The binder, an antibody Fv, covered a surface of short helices and loops on a carrier domain-containing protein from Actinomycetes, where hydrophobic side chains lay among acidic ones. All structures and binding outcomes here were computed, and none was measured.

Target sequence: MTMNGSQQVGTDVTATMIAALAQLLNRDAATIDANSRLFEDLGIDSTGVLELLMQLEAELDVEFDAETLEPNDFETVGALAAYVAKEAAA

Starting antibody: VH: QVQLVQSGAEVKKPGASVKVSCKASGYTFTLYIVHWVRQAPGQGLEWMGETDPDNREATYNEKFKGKATMTRDTSTSTAYMELSSLRSEDTAVYYCTISFFFQPRMGYWGQGTLVTVSS VL: DIVMTQTPLSLSVTPGQPASISCRSSQSLVDSKGKNYLEWYLQKPGQSPKLLIYKASNRYSGVPDRFSGSGSGTGFTLKISRVEAEDVGVYYCFQNLQSPYTFGGGTKLEIK

The two are predicted to dock like this:
Amino acid sequence: MTMNGSQQVGTDVTATMIAALAQLLNRDAATIDANSRLFEDLGIDSTGVLELLMQLEAELDVEFDAETLEPNDFETVGALAAYVAKEAAA
Amino acid sequence: QVQLVQSGAEVKKPGASVKVSCKASGYTFTLYIVHWVRQAPGQGLEWMGETDPDNREATYNEKFKGKATMTRDTSTSTAYMELSSLRSEDTAVYYCTISFFFQPRMGYWGQGTLVTVSS
Amino acid sequence: DIVMTQTPLSLSVTPGQPASISCRSSQSLVDSKGKNYLEWYLQKPGQSPKLLIYKASNRYSGVPDRFSGSGSGTGFTLKISRVEAEDVGVYYCFQNLQSPYTFGGGTKLEIK
Repeated sequence: MTMNGSQQVGTDVTATMIAALAQLLNRDAATIDANSRLFEDLGIDSTGVLELLMQLEAELDVEFDAETLEPNDFETVGALAAYVAKEAAA
Repeated sequence: QVQLVQSGAEVKKPGASVKVSCKASGYTFTLYIVHWVRQAPGQGLEWMGETDPDNREATYNEKFKGKATMTRDTSTSTAYMELSSLRSEDTAVYYCTISFFFQPRMGYWGQGTLVTVSS
Repeated sequence: DIVMTQTPLSLSVTPGQPASISCRSSQSLVDSKGKNYLEWYLQKPGQSPKLLIYKASNRYSGVPDRFSGSGSGTGFTLKISRVEAEDVGVYYCFQNLQSPYTFGGGTKLEIK
């Protein structure tokens, strides 16, 4: 079955982030969703956050400005994905 | 909103130790670097050191290495600084202050803890 | 260690007049991206220090726009366009480029 020609699987920031998290944390991507809390549910630490952001910069060909990051952006996968989507659109 | 509440003033004799606490509320503690700053009576500010957000080794100003021990307890959102082998020169107000890991500026300060060392 | 030198040591200003405080560092405070890691703090009498300016020229949240910072490299200036009574206290510059982070010696601002 031929899909619509402009459907872009994997360009969704949330999906890209979940894939990156699954790799970093060595866990099944199916266990991660937008409501997953980065620290409390997924157990990432500050070093893991740095690695995640570096990987997303490479995957999405963007450069994040640390001055625009806020603590609440790291509450959940969805919050961070919204931040990344905002930065990628700029 | 972020608040830092420090333990109360202490009066100690030379040779004793003191442990100052700094309890944080209103933020995800793992994203903040905790700094300690000293101010001797009538004098300026001195940066003493910091603890990383992942509770690894502290980074000390060499002047205070061996004098100060900085730790943190993520489960209680509390940072600690212990001063050992107190001397009269250690009399000062000690502040805890925090910076967001990605924005290294000290935007939130504790109220200060006066430590007085007298014989 | 990076030495931070402030001038003047004290400053007496008539209310409504401008004030200017200088800070020099013994080494450049510019990182590889051209950002200056220089901050200004105010300690009002009996209070904890409060952040005014970060990265040389950015006002921190809640800081009135009469405060401005400028400079790059080794020379920096804090300006107050119209001094008010509430501005009394000791002003410190601070570098956070290289550990150990260091404060300047302070500049006391008084109302004439």

Numbering ran sequentially along each chain, and residues without a heavy-chain or light-chain label belong to the target. Each step modified the template, meaning the best design so far.

## Step 1: R56I

Heavy-chain R56I replaced a CDR-H2 arginine that grazed D45 and T47. Computed binding went down, and the complex could not be modelled reliably. A hydrophobic group may have been unwelcome beside these polar residues.

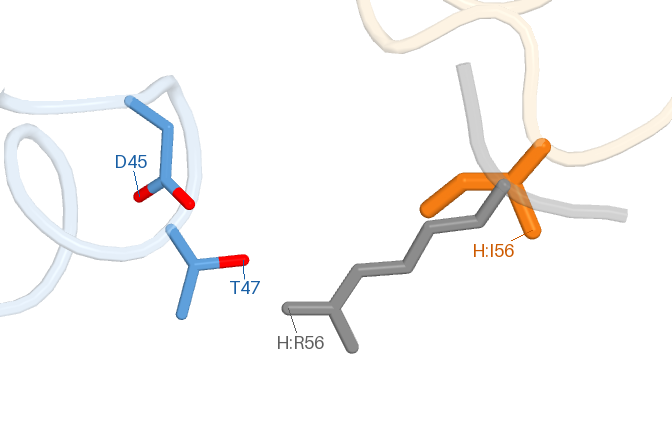
Heavy-chain R56I is shown near D45 and T47, with the old side chain gray, the new one orange and target residues blue. Dashes in these pictures mark polar contacts in a single prediction; the text follows the consensus of the predictions, so the two can differ.

## Step 2: T30V, P53R, F101D, Y54L

Heavy-chain T30V, P53R and F101D came with light-chain Y54L. The threonine had brushed F39 and S46, the proline rested on S46, the phenylalanine lay against L50, and the framework tyrosine skimmed E67. Computed binding dropped sharply, leaving no trustworthy structure. A charge beside hydrophobic L50 was one plausible cause.

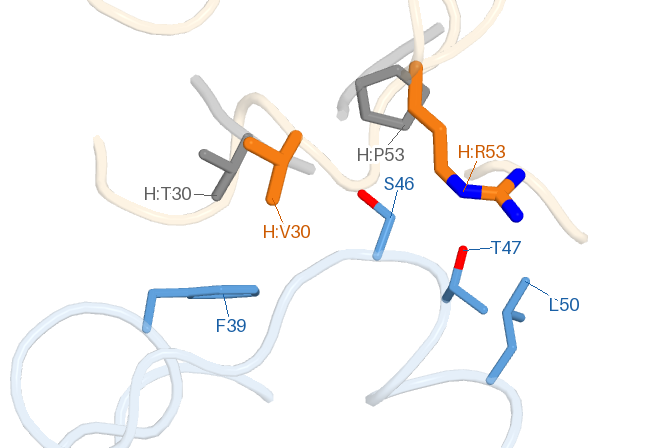
Heavy-chain P53R and T30V appear with F39, S46, T47 and L50.

## Step 3: Y32I, Q103D

Heavy-chain Y32I removed a faint contact with P71, while heavy-chain Q103D replaced a CDR-H3 glutamine that leaned on E67 and hydrogen-bonded to the backbone of A66, E67 and L69. Computed binding went far down, with the binder's placement uncertain. Aspartate cannot normally donate hydrogen bonds, and E67 may have repelled it.

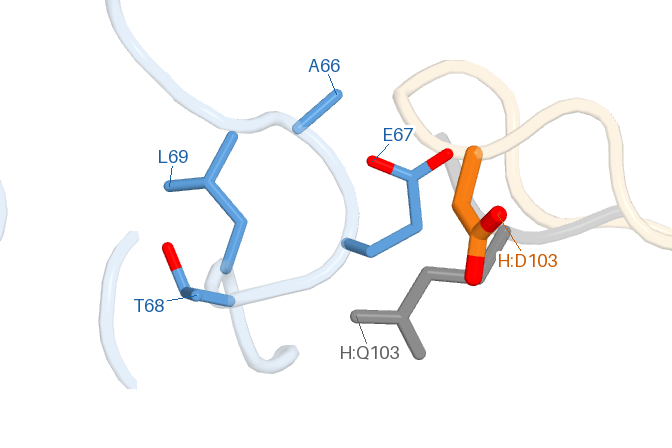
Heavy-chain Q103D is drawn beside A66, E67, T68 and L69.

## Step 4: R56T

Heavy-chain R56T revisited the arginine near D45 and T47. Computed binding held about level, so the template stayed. Threonine made no lasting contact, and heavy-chain L31 traded P71 for S46. The charge seemed dispensable here, with polar threonine better tolerated than isoleucine.

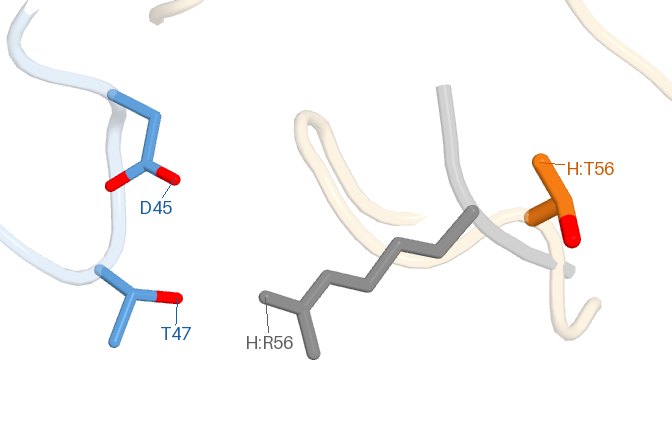
Heavy-chain R56T is shown with D45 and T47.

## Step 5: D54S, Q103Y

Heavy-chain D54S removed a negative charge close to D45, and heavy-chain Q103Y replaced the backbone-bonding glutamine. Computed binding fell, and no dependable complex emerged. Any relief of repulsion may have been outweighed by tyrosine's bulk against the target backbone.

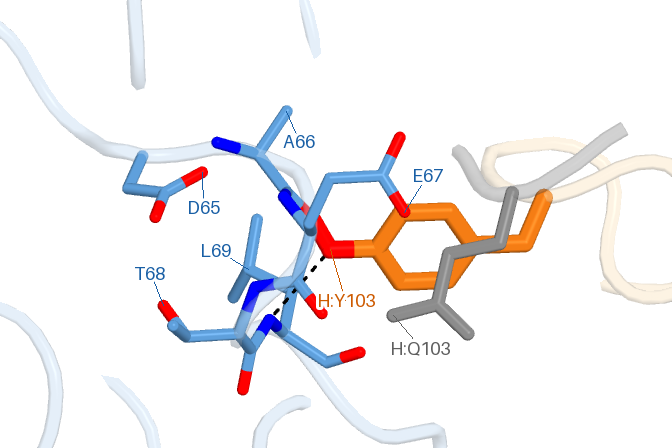
Heavy-chain Q103Y appears beside the target stretch from D65 to L69.

## Step 6: R105K, K33R

Heavy-chain R105K and light-chain K33R exchanged the residues forming salt bridges with E67 and E63, respectively. Computed binding went down steeply, without a reliable structure. Both charges were preserved, so reach or geometry probably mattered at one or both sites.

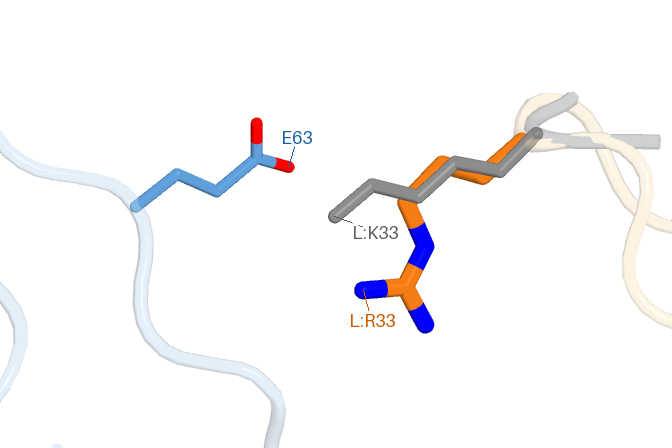
Light-chain K33R is drawn with E63.

## Step 7: Y32F, P53D, D54N, R105M

Heavy-chain Y32F, P53D, D54N and R105M altered residues that had, in turn, grazed P71, rested on S46, neighboured D45 and paired with E67. A large fall in computed binding followed, and the arrangement was unresolved. Methionine could not form the salt bridge, though the other changes may have contributed.

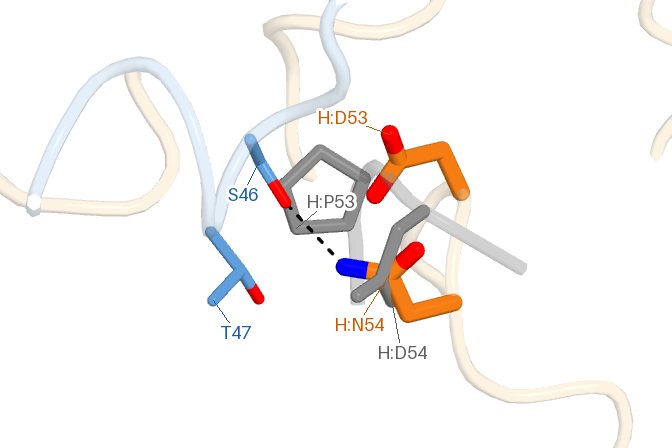
Heavy-chain D54N and P53D appear near S46 and T47.

## Step 8: Q103H

Heavy-chain Q103H alone replaced the glutamine bonded to the backbone of A66, E67 and L69. Computed binding went up, making this the new template. Histidine lay against E67 and kept the L69 bond. Heavy-chain F102 gained A66, and heavy-chain L31 moved from P71 to S46. The compact ring may have seated the loop better while still donating a hydrogen bond.

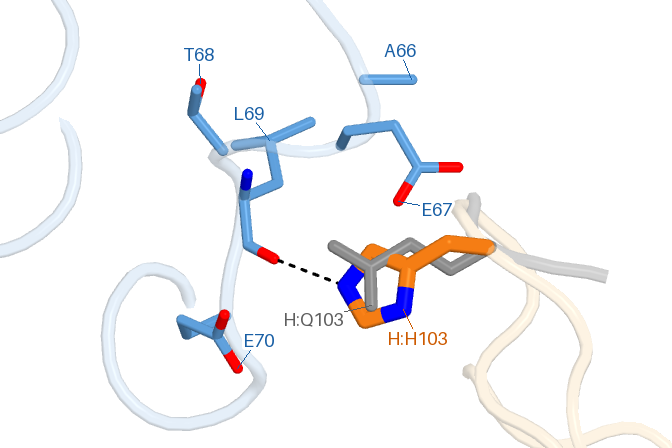
Heavy-chain Q103H is shown along the target stretch from A66 to E70.

## Step 9: Y27F, P53T, F100K, F102L

Heavy-chain Y27F, P53T, F100K and F102L came together. The tyrosine had no regular partner, and the proline touched S46. Heavy-chain F100 covered L69, E70, P71 and F74, while heavy-chain F102 nestled among V49, L50, L53, A66, L69 and F74. Computed binding plunged, and the model was unreliable. Losing both rings probably stripped the hydrophobic centre.

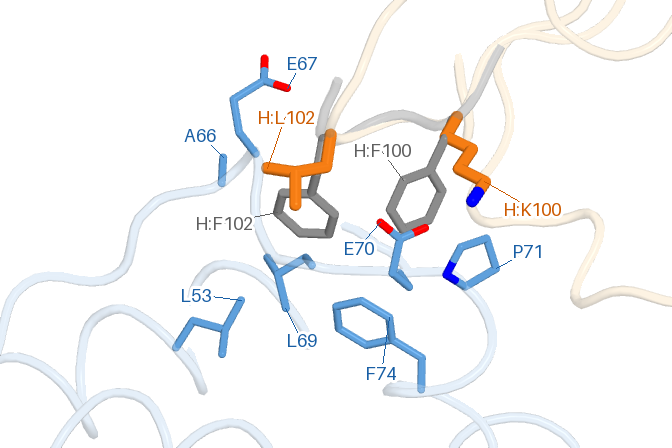
Heavy-chain F102L and F100K, laid onto the earlier design's pose, appear with L53, L69, P71 and F74.

## Step 10: Y27R, L31I, P53D, F102M

Heavy-chain Y27R, L31I, P53D and F102M replaced the non-contacting tyrosine, a leucine on F39, S46 and F74, the proline on S46, and the central phenylalanine. Computed binding declined. Arginine and aspartate found no partners, isoleucine touched F39 and P71, and methionine missed V49. Heavy-chain F101 spread onto S46, V49 and F74, perhaps compensating only partly for the lost ring.

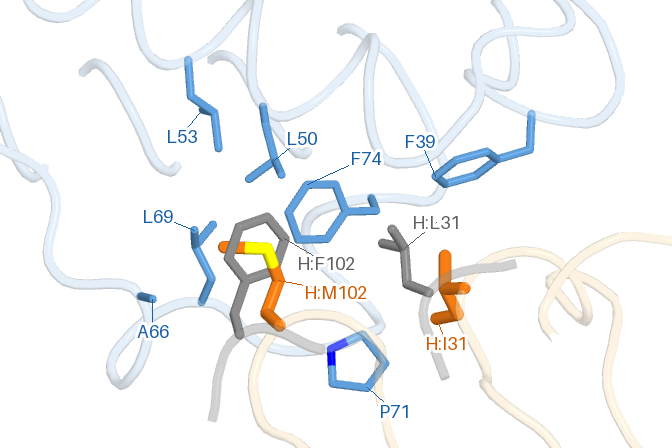
Heavy-chain F102M and L31I are drawn with F39, L50, L53, L69 and F74.

## Step 11: F101M

Heavy-chain F101M replaced the ring lying against L50. Computed binding rose, and the template took this change. Methionine touched both L50 and S46, heavy-chain L31 left S46, and heavy-chain H103 gained backbone bonds to A66 and E67. A flexible hydrophobic side chain likely let CDR-H3 settle more closely.

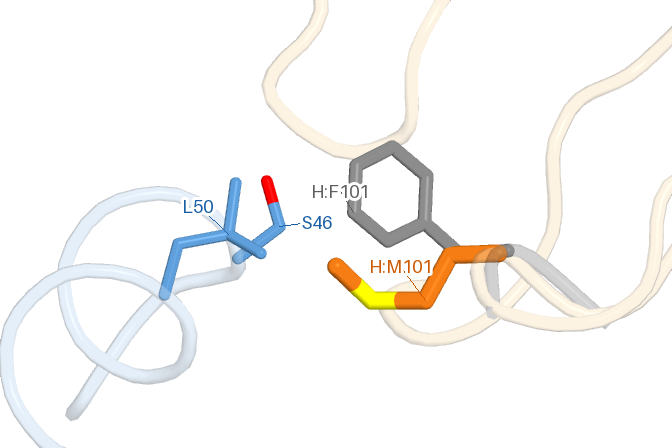
Heavy-chain F101M is shown beside S46 and L50.

## Step 12: T30R, K55L

Heavy-chain T30R changed a residue resting on F39, and light-chain K55L removed a salt bridge with E67. Computed binding went up, and both were carried forward. Arginine reached F39 and D45, while leucine lay against E67. Heavy-chain D54 now touched D45 and hydrogen-bonded to the side chain and backbone of S46. Arginine may have eased the repulsion between the aspartates, but neither change was tested alone.

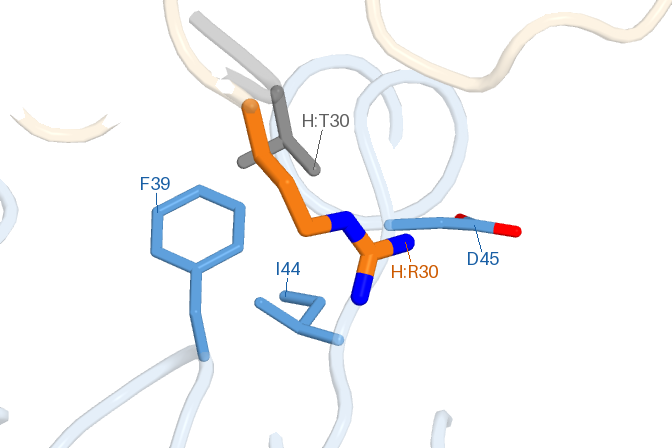
Heavy-chain T30R appears with F39, I44 and D45.

## Step 13: R30L, E57S, S99N, H103N

Heavy-chain R30L and H103N replaced the arginine on F39 and D45 and the backbone-bonding histidine, while heavy-chain E57S and S99N altered non-contacting positions. Computed binding went down. Leucine kept only F39, the histidine's replacement merely skimmed A66, E67 and L69, and light-chain K33 lost E63. Asparagine was perhaps too short to hold that backbone.

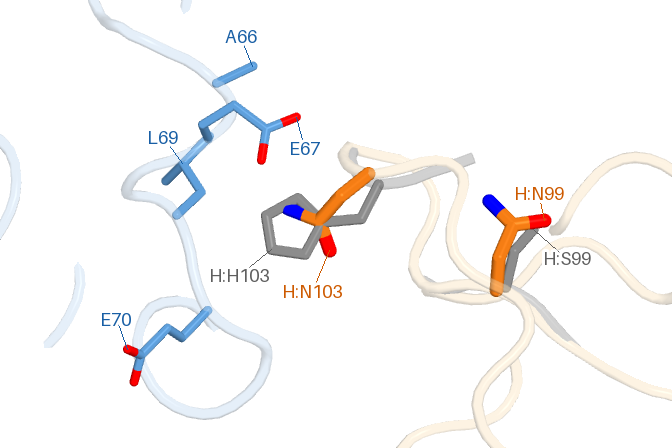
Heavy-chain H103N and S99N are drawn with A66, E67, L69 and E70.

## Step 14: T28N, Y32L, F102Y, R105H

Heavy-chain T28N, Y32L, F102Y and R105H changed residues that had, respectively, touched F39, grazed P71, filled the hydrophobic patch and paired with E67. Computed binding sank a long way, leaving no credible pose. A hydroxyl in the patch and the loss of arginine were both possible causes.

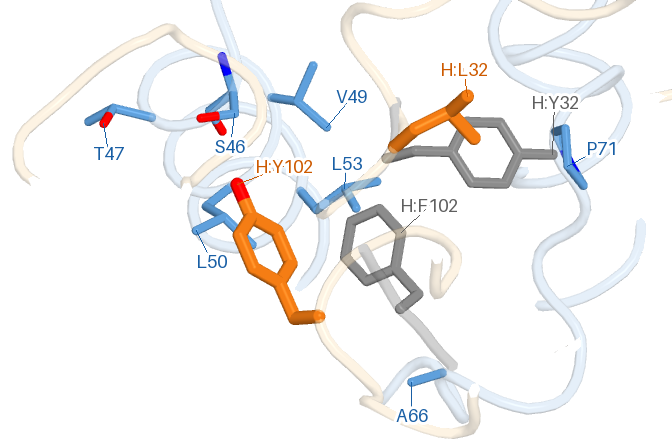
Heavy-chain F102Y and Y32L, laid onto the earlier design's pose, appear with V49, L50, L53 and P71.

## Step 15: T28N, N55G, S99Q, N96S

Heavy-chain T28N, N55G and S99Q came with light-chain N96S. Only the threonine had a steady partner, F39. Computed binding climbed, and all four entered the template. No new residue made lasting contact, and heavy-chain H103 lost its A66 bond, so the contacts did not explain the gain.

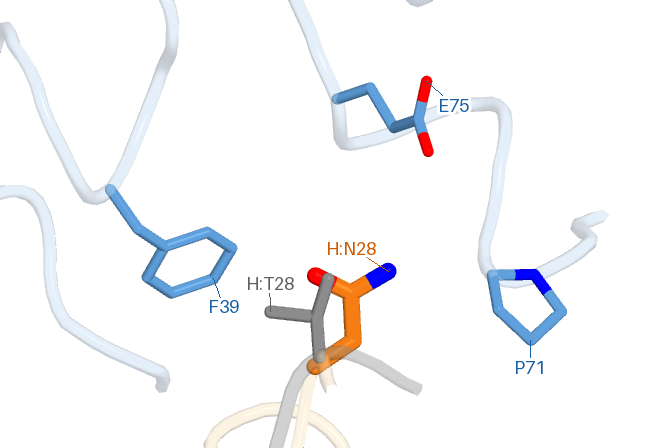
Heavy-chain T28N is shown with F39, P71 and E75.

## Step 16: R30A, H103R, R105I, L97I

Heavy-chain R30A, H103R and R105I replaced residues touching F39, the E67 and L69 backbone, and the E67 charge, respectively. Light-chain L97I altered a non-contacting position. Computed binding went down heavily. Alanine retained F39, and the new arginine kept the backbone bonds and paired with E70. Neither isoleucine engaged the target. Light-chain K35 picked up E67, but light-chain K33 lost E63 and light-chain L55 left E67. The new salt bridges apparently could not replace the old network.

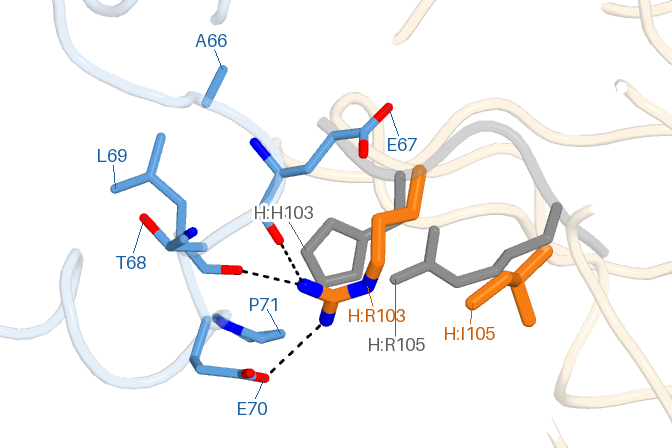
Heavy-chain H103R and R105I appear along the target stretch from A66 to P71.

## Step 17: F102Y

Heavy-chain F102Y alone added a hydroxyl to the ring among V49, L50, L53, A66, L69 and F74. Computed binding fell. Tyrosine lost V49 and L50, and heavy-chain M101 also left L50. The patch seemed to have no suitable place for the polar group.

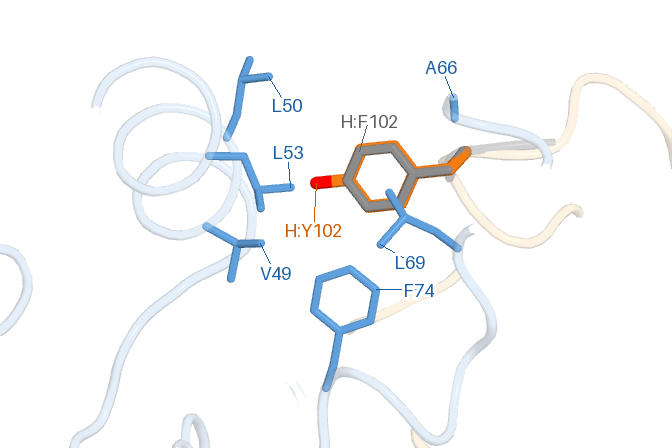
Heavy-chain F102Y is drawn with V49, L50, L53, A66, L69 and F74.

## What the target wanted

The best design came from step 15, with computed binding far above the start and a confidently predicted interface. It carried heavy-chain T28N, T30R, N55G, S99Q, F101M and Q103H, plus light-chain K55L and N96S.

Final antibody: VH: QVQLVQSGAEVKKPGASVKVSCKASGYNFRLYIVHWVRQAPGQGLEWMGETDPDGREATYNEKFKGKATMTRDTSTSTAYMELSSLRSEDTAVYYCTIQFMFHPRMGYWGQGTLVTVSS VL: DIVMTQTPLSLSVTPGQPASISCRSSQSLVDSKGKNYLEWYLQKPGQSPKLLIYLASNRYSGVPDRFSGSGSGTGFTLKISRVEAEDVGVYYCFQSLQSPYTFGGGTKLEIK

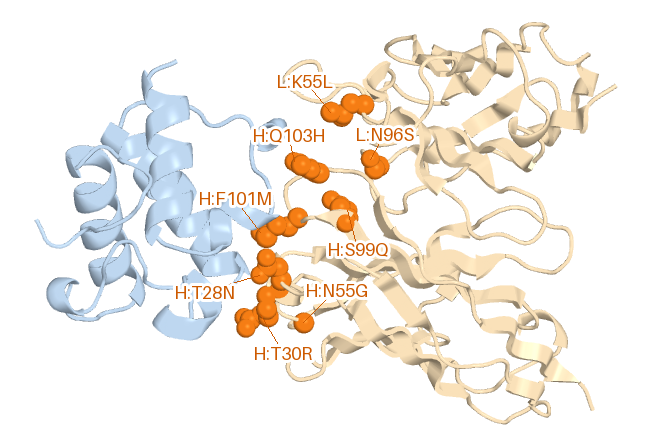
The final complex shows the target in pale blue, the binder in pale orange and side chains differing from the start as orange spheres.

The predictions favored a hydrophobic centre, with heavy-chain F102 in the patch around L50, L53 and F74, heavy-chain F100 over L69 and P71, and flexible heavy-chain M101 against L50. Heavy-chain H103 suited the backbone of E67 and L69, while heavy-chain R30 and L31 covered F39.

At the acidic rim, the favored design paired heavy-chain R105 with E67, light-chain K33 with E63, light-chain K35 with D65, and heavy-chain R56 with D45. Heavy-chain D54 hydrogen-bonded to S46 and T47 despite the nearby like charge.

The clearest changes to avoid were tyrosine at heavy-chain 102 and isoleucine at heavy-chain 56. The predictions also disfavored replacing heavy-chain P53 or R105, or putting charges at heavy-chain 100, 101 or 103, although that evidence came only from combined changes.